# Shaping a minibinder against thiazole synthase

The target was thiazole synthase from Pseudomonas aeruginosa.

Target sequence: MSQASSTDTPFVIAGRTYGSRLLVGTGKYKDLDETRRAIEASGAEIVTVAVRRTNIGQNPDEPNLLDVIPPDRYTILPNTAGCYDAVEAVRTCRLARELLDGHNLVKLEVLADQKTLFPNVVETLKAAEQLVKDGFDVMVYTSDDPIIARQLAEIGCIAVMPLAGLIGSGLGICNPYNLRIILEEAKVPVLVDAGVGTASDAAIAMELGCEAVLMNTAIAHAKDPVMMAEAMKHAIVAGRLAYLAGRMPRKLYASASSPLDGLID

Starting binder sequence: DNFTVSDFFEKNPGDGGFDSAEDLYNKFFKSRGYESSYTVEEFKKISFDDFLKEIRKFTKYLKENGKKTFYSKN

Folding the sequences together gives this model.
């Protein structure tokens, strides 16, 4: 069994290399100035946007989100937030592509339940298959079930994004066992999406071997979102480096720090 | 198969700052000087596929008239 690699590999989504492994959302900030400052502090290069639910210029009387996250500086990742079946999600993606001048990159999210926001994995599989057939580059929100993650990759999704905990919960990485199985089998980038509440959660996700982490609420609902965004930037880097370095083996018993004969009595 | 623009907004009330298909038509097309081939009442009843075609015509109109699209710096 090989040790963790000390040589980094590029983070590639839809044929493009990114320097940042942190993806961020735009929702739940108090205003667009806070949104801009937090996204800048995060160092993120990919920003997810609920196109139908956010003013990206469709209402000329309101501030335009794309003025603060311009497409020449950020990759826009339109998402299907709030969709509860495959047909609705596919329609949302098709609309987003037309609004964004043929931009094929999408985050697919199909929900089963209003209280938990767990994914509807049956409808997610249906939507993913149709979207890939329609020429979309699909990054998919899914459960922590390794079998579903495999099926989504086999369908042709370019990234799978298993939840680590409920959307907006901040509970951290609730089932690292399932996530490790997903990562061991991974044929496409795996990103944690949901459950991160603070910097240590993001670092843990990266230490497990995830290629990246997507978050929104953990930053936007922090007491100081701009400072939290910067903390998340550093946590992603630290977690990636720790993964590449390889953690020490866990041991049941102590190991002396110094190989001196006997400790001083 | 007969899913219309109005059906799309009925399933997503208050979405994106649009209260209705009519609201989208006025804020999206009319406020930017785009003359749709549909009246607003016709627009409410066109299929979703025809809606996407109309969006494509609208984005082409914006480009041809030097106006800012959603995904451009212009």
């Amino acid at each position: 069994m090989s040790q963790a690699s000390s040589t980094d590999t590029p983070f590639v989504i839809a044929g493009r290399t990114y320097g940042s492994r942190l993806l961020v959302g735009t929702g739940k900030y108090k205003d667009l100035d806070e949104t801009r400052r937090a996204i800048e502090a995060s160092g993120a290069e990919i920003v997810t946007v609920a196109v139908r639910r956010t003013n990206i210029g469709q209402n000329p009387d309101e501030p335009n989100l794309l003025d603060v996250i311009p497409p020449d500086r950020y990759t826009i990742l339109p998402n299907t937030a709030g969709c509860y079946d495959a047909v609705e999600a596919v329609r949302t993606c098709r609309l987003a592509r037309e609004l964004l001048d043929g931009h094929n990159l999408v985050k697919l999210e199909v929900l089963a339940d209003q209280k938990t926001l767990f994914p509807n994995v049956v409808e997610t599989l249906k939507a993913a298959e149709q979207l890939v057939k329609d020429g979309f580059d699909v990054m998919v929100y899914t459960s922590d079930d390794p079998i579903i993650a495999r099926q989504l990759a086999e369908i042709g999704c370019i990234a799978v994004m298993p939840l680590a905990g409920l959307i907006g919960s901040g509970l951290g990485i609730c089932n690292p066992y399932n996530l490790r199985i997903i990562l061991e089998e991974a044929k496409v980038p795996v990103l944690v999406d949901a459950g991160v509440g603070t910097a240590s959660d993001a670092a843990i996700a990266m230490e497990l071997g995830c290629e990246a982490v997507l978050m929104n609420t953990a930053i936007a609902h922090a007491k100081d979102p701009v400072m939290m965004a910067e903390a998340m930037k550093h946590a992603i880097v630290a977690g990636r480096l720790a993964y590449l370095a390889g953690r020490m083996p866990r041991k049941l018993y102590a190991s002396a720090s110094s190989p001196l004969d006997g400790l001083i009595d | 198969d007969n899913f219309t623009v109005s059906d799309f907004f009925e399933k997503n009330p208050g979405d994106g700052g649009f209260d209705s298909a009519e609201d989208l038509y006025n804020k999206f097309f009319k406020s930017r000087g785009y003359e749709s081939s549909y009246t607003v009442e016709e627009f409410k009843k066109i299929s979703f596929d025809d809606f996407l075609k109309e969006i494509r015509k609208f984005t082409k109109y914006l480009k041809e008239n030097g106006k800012k699209t959603f995904y451009s710096k212009n």

All structures and changes in binding described here were predicted, not measured.

## The contacts around target Gln58 and Leu99

Threonine in place of Phe28, in the binder's second helix, was expected to enhance affinity. The ring had rested against target Gln58 and Leu99. Threonine gave up Leu99 but stayed against Gln58 and hydrogen-bonded to its backbone, suggesting that a small polar group suited this target loop. The variant became the working design.

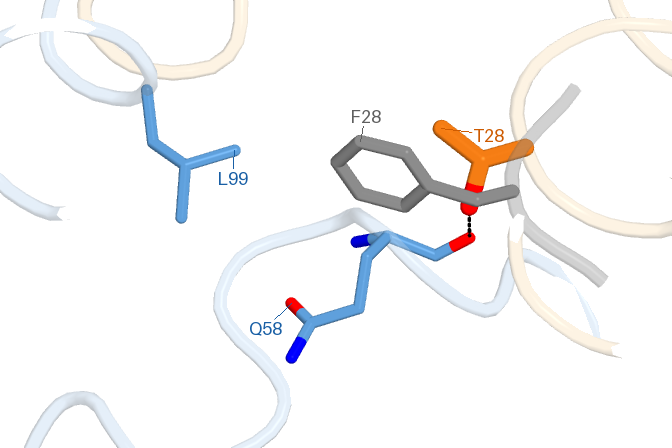
Threonine in place of Phe28 near target Gln58 and Leu99, with the old side chain gray, the new one orange and target residues blue. Dashes in these pictures mark polar contacts in a single prediction; the description keeps to bonds found in a majority of the models.

Valine in place of Phe70, in a binder loop, reduced predicted affinity and was set aside. Phenylalanine had spanned target Gly57, Gln58 and Leu99, whereas valine met Ile56 and Leu100. The smaller side chain probably could not cover the same surface.

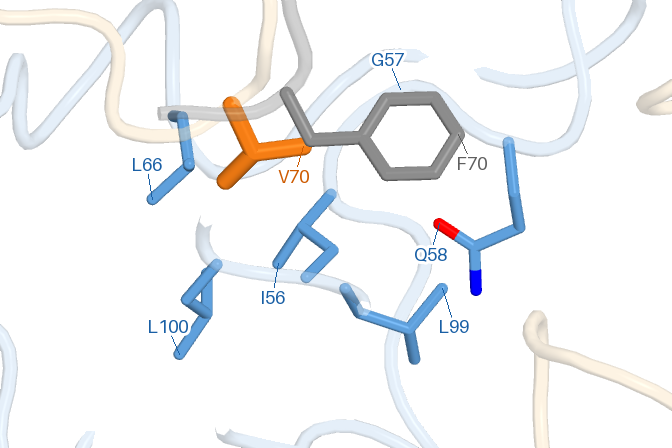
Valine in place of Phe70, with target Ile56, Gly57, Gln58, Leu99 and Leu100.

## The helix-to-helix interface

Proline in place of Ile55, in the binder's fourth helix, was expected to reduce affinity greatly. Isoleucine had lain against Glu98 and Leu99 on a target helix, but the variant could not be placed reliably on the target. Proline lacks the amide hydrogen needed for helical hydrogen bonding and may have distorted the binder's helix. Ile55 stayed.

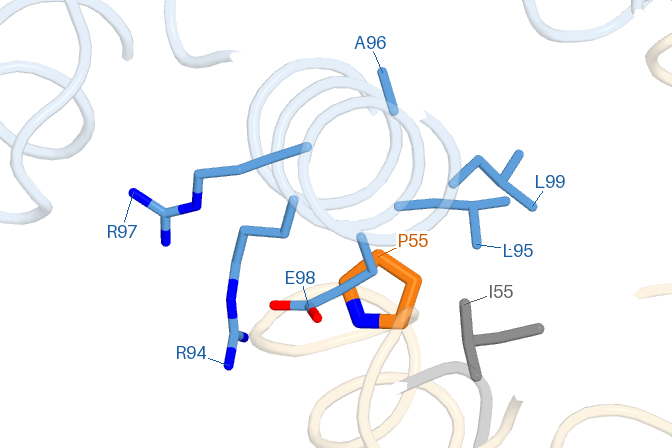
Proline in place of Ile55, overlaid on the earlier design's position beside target Arg94 through Leu99.

With lysine in place of Leu52, in the same binder helix, predicted affinity fell sharply. Leucine had contacted target Arg94, Leu95 and Glu98. Lysine kept only Glu98, and the salt bridge from binder Asp49 to target Arg94 disappeared. A positive charge was probably ill suited to a site between a leucine and an arginine, and the mutation was dropped.

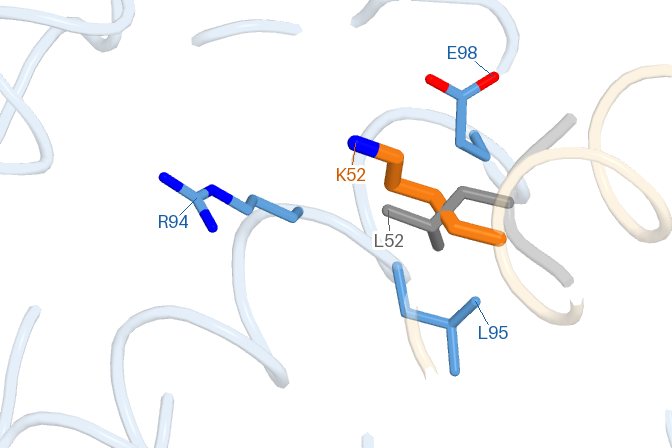
Lysine in place of Leu52, with target Arg94, Leu95 and Glu98.

Leucine in place of Phe3, in a binder loop, together with isoleucine in place of Leu52, left expected affinity about the same. Leu3 still lay against target Arg91, and Ile52 retained Arg94, Leu95 and Glu98, consistent with a need for hydrophobic bulk more than an exact shape. Neither mutation was kept.

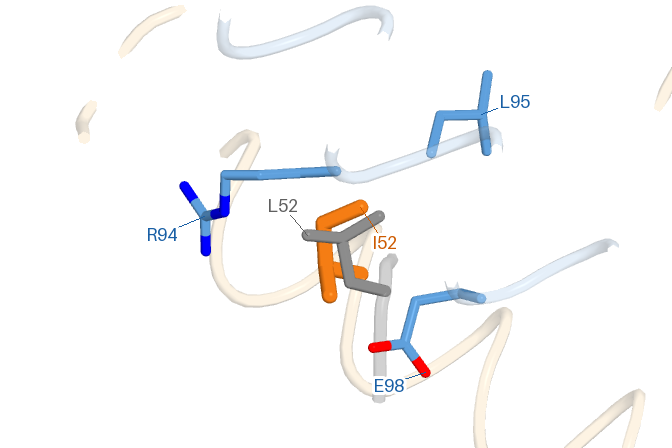
Isoleucine in place of Leu52, with target Arg94, Leu95 and Glu98.

## The binder's first helix and the following loop

Glutamine in place of Lys11, in the binder's first helix, made little difference to predicted affinity. Lysine had only grazed target Arg52 and Glu88. Glutamine settled against Glu88, apparently to no net benefit, so Lys11 remained.

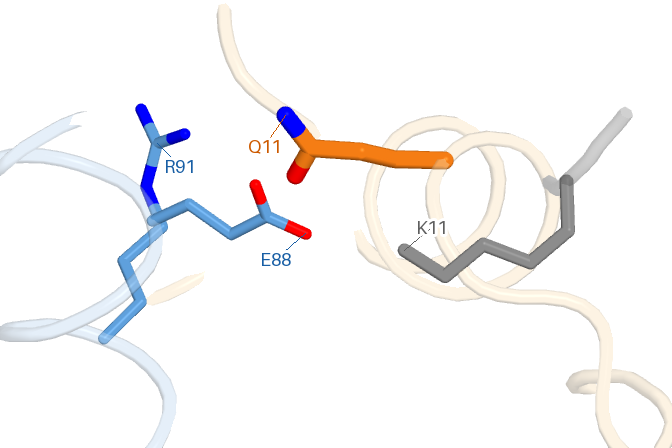
Glutamine in place of Lys11 near target Glu88 and Arg91, with the old binder overlaid on the new position.

Phenylalanine in place of Asp15, in the following loop, was expected to enhance affinity. In the working design, aspartate had merely brushed target Arg53. The ring reached Arg52 and Leu95, plausibly extending the hydrophobic cover over that leucine, while the backbone of binder Gly16 gained a hydrogen bond to target Asn59. Phe15 was carried forward.

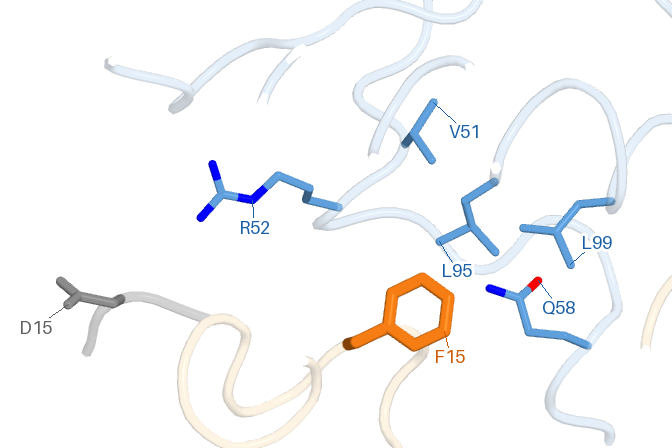
Phenylalanine in place of Asp15 near target Val51, Arg52 and Leu95, with the old binder overlaid on the new position.

Leucine in place of Phe18, in that loop, combined with valine in place of Ile55, enhanced predicted affinity. Both smaller side chains kept their target partners: Gln58 and Asn59 for Leu18, Glu98 and Leu99 for Val55. Binder Phe15 also reached target Val51, and binder Thr59 hydrogen-bonded to the backbone of target Glu98. The binder may have seated more closely, although this variant alone could not apportion credit. Both mutations entered the working design.

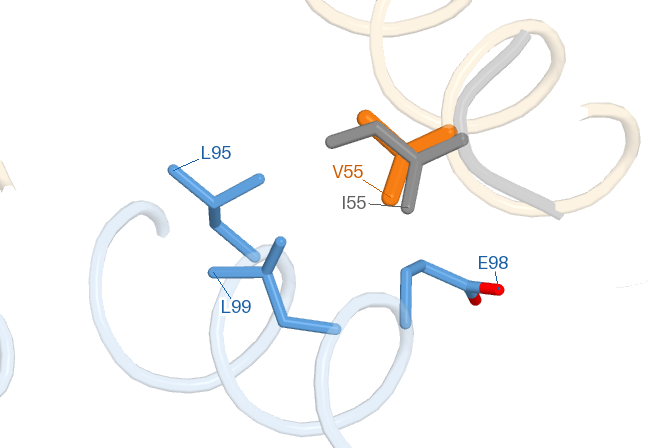
Valine in place of Ile55, with target Leu95, Glu98 and Leu99.

Phenylalanine in place of Leu18, with Val55 retained, was expected to reduce affinity greatly. The ring still met target Gln58 and Asn59, but binder Thr28 no longer nestled against Gln58, and binder Thr59 lost its contacts with target Glu98 and Asp101. The extra bulk may have shifted the binder. Leu18 therefore mattered, at least alongside Val55, and was kept.

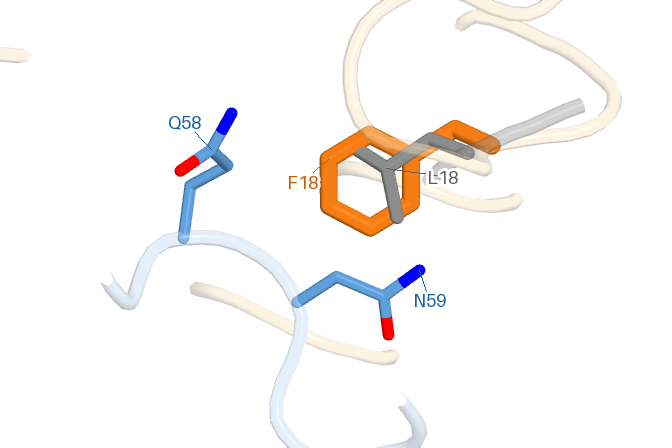
Phenylalanine in place of Leu18, with target Gln58 and Asn59.

## The target loops bearing Asp101 and Pro71

Serine in place of Lys63, in the binder's fourth helix, left predicted affinity essentially unchanged and was not adopted. Lysine's salt bridge to target Asp101 vanished, and serine found no lasting partner. A new hydrogen bond from binder Thr69 to Asp101 may have compensated.

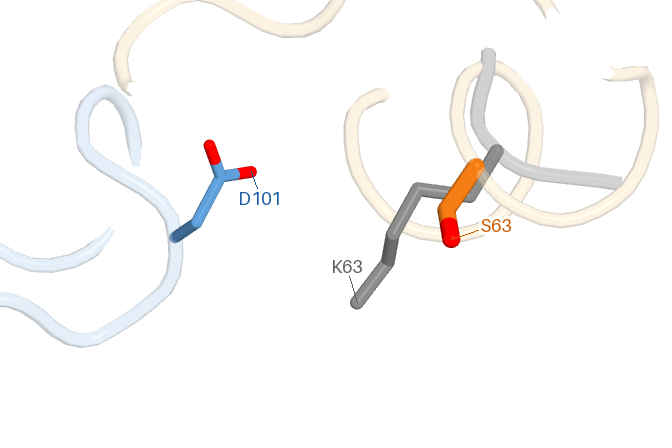
Serine in place of Lys63, with target Asp101.

Isoleucine in place of Phe8, in the binder's first helix, and arginine in place of Lys73, near its C terminus, were together expected to reduce affinity. Ile8 lost the ring's contact with target Leu95. Where lysine had skimmed target Asp72, Arg73 hydrogen-bonded to the backbone of target Pro71 but approached the like charge of target Arg16. Lost packing, repulsion or both could have been responsible, and neither mutation was kept.

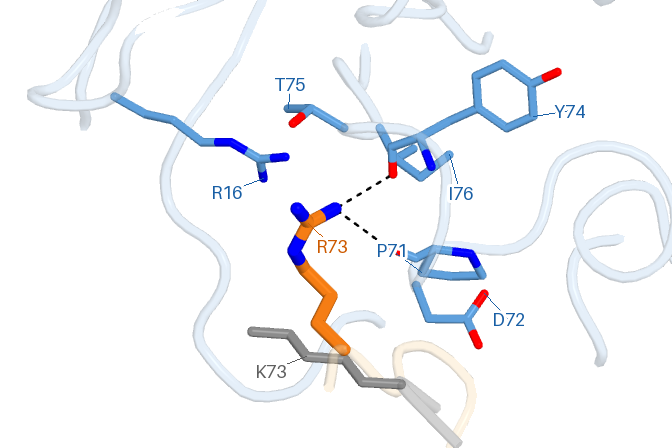
Arginine in place of Lys73, with target Arg16, Pro71 and Asp72.

No appreciable change in affinity was expected from asparagine in place of Tyr71, in the binder's terminal loop. Tyrosine had touched target Pro71, Ile76, Leu100 and His103. Asparagine kept only Leu100 but hydrogen-bonded to its backbone, perhaps offsetting the lost surface. Tyr71 stayed.

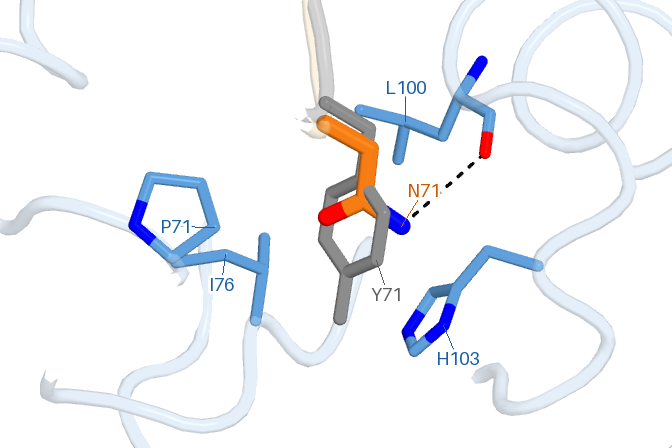
Asparagine in place of Tyr71, with target Pro71, Ile76, Leu100 and His103.

## The charged sites at target Arg52 and Asp101

With threonine in place of Asn12, just after the binder's first helix, predicted affinity held steady. A hydrogen bond to target Arg52 gave way to packing against the same residue, apparently an even trade. The working design kept Asn12.

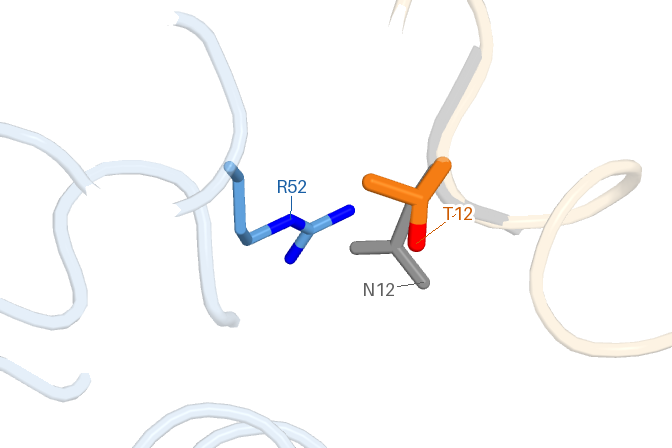
Threonine in place of Asn12, with target Arg52.

Arginine in place of binder Lys63 was expected to be neutral for affinity and was not retained. It preserved the salt bridge to target Asp101. Since serine had fared similarly without one, a positive charge here seemed dispensable.

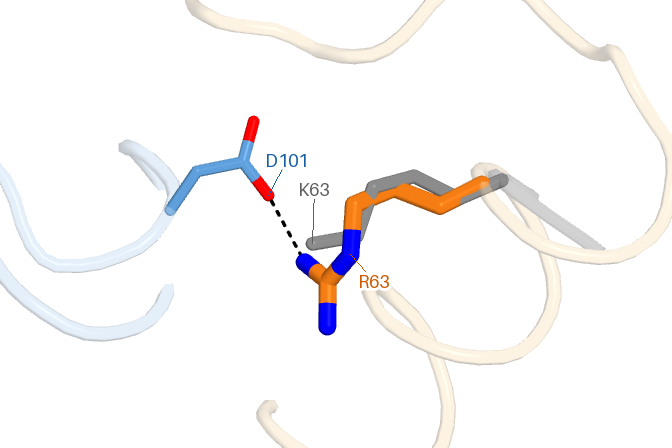
Arginine in place of Lys63, with target Asp101.

Tyrosine in place of Gly14, in the binder loop carrying Phe15, scarcely altered predicted affinity. Glycine had made glancing contact with target Arg52, and even the large ring only brushed Arg52 and Arg53. The mutation was left out.

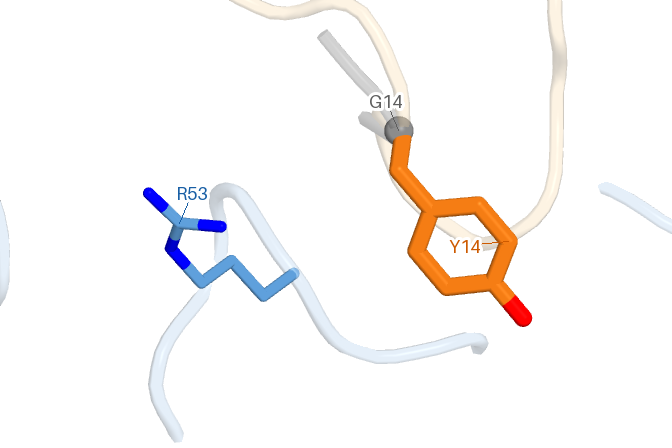
Tyrosine in place of Gly14, with target Arg53.

Glutamine in place of binder Gly14 left expected affinity much as it was. Like glycine, it hardly reached target Arg52, suggesting that this position lay at the margin of the interface. Gly14 remained.

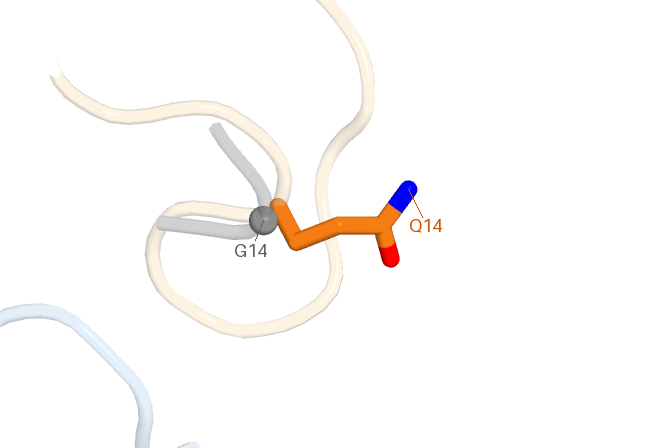
Glutamine in place of Gly14, with no target residue near enough to be drawn.

## The whole interface

The best design overall carried Phe15, Leu18, Thr28 and Val55. Its interface was modelled with confidence, and its predicted affinity was far greater than that of the starting binder.

Final binder sequence: DNFTVSDFFEKNPGFGGLDSAEDLYNKTFKSRGYESSYTVEEFKKISFDDFLKEVRKFTKYLKENGKKTFYSKN

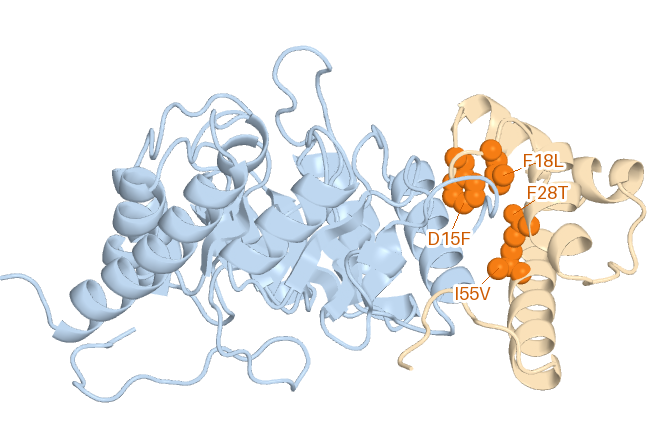
The final complex, with the target pale blue, the binder pale orange and side chains that differ from the start as orange spheres.

The predictions favored hydrophobic cover over the target helix bearing Leu95 and Leu99, supplied by binder Phe8, Phe15, Phe51, Leu52, Val55 and Phe70. Phenylalanine was preferred to aspartate at position 15 and to valine at 70, while leucine or isoleucine served at 52. Against the target's Gln58 loop, side chains smaller than phenylalanine did better: leucine at binder position 18 and a hydrogen-bonding threonine at 28. Binder Asp49 and Arg56 flanked the hydrophobic patch with salt bridges to target Arg94 and Glu98, though neither was varied.

Binder positions 3, 11, 12, 14, 63 and 71 tolerated the replacements tried. The predictions argued against proline at 55, lysine at 52, phenylalanine at 18 alongside Val55, and the pairing of isoleucine at 8 with arginine at 73.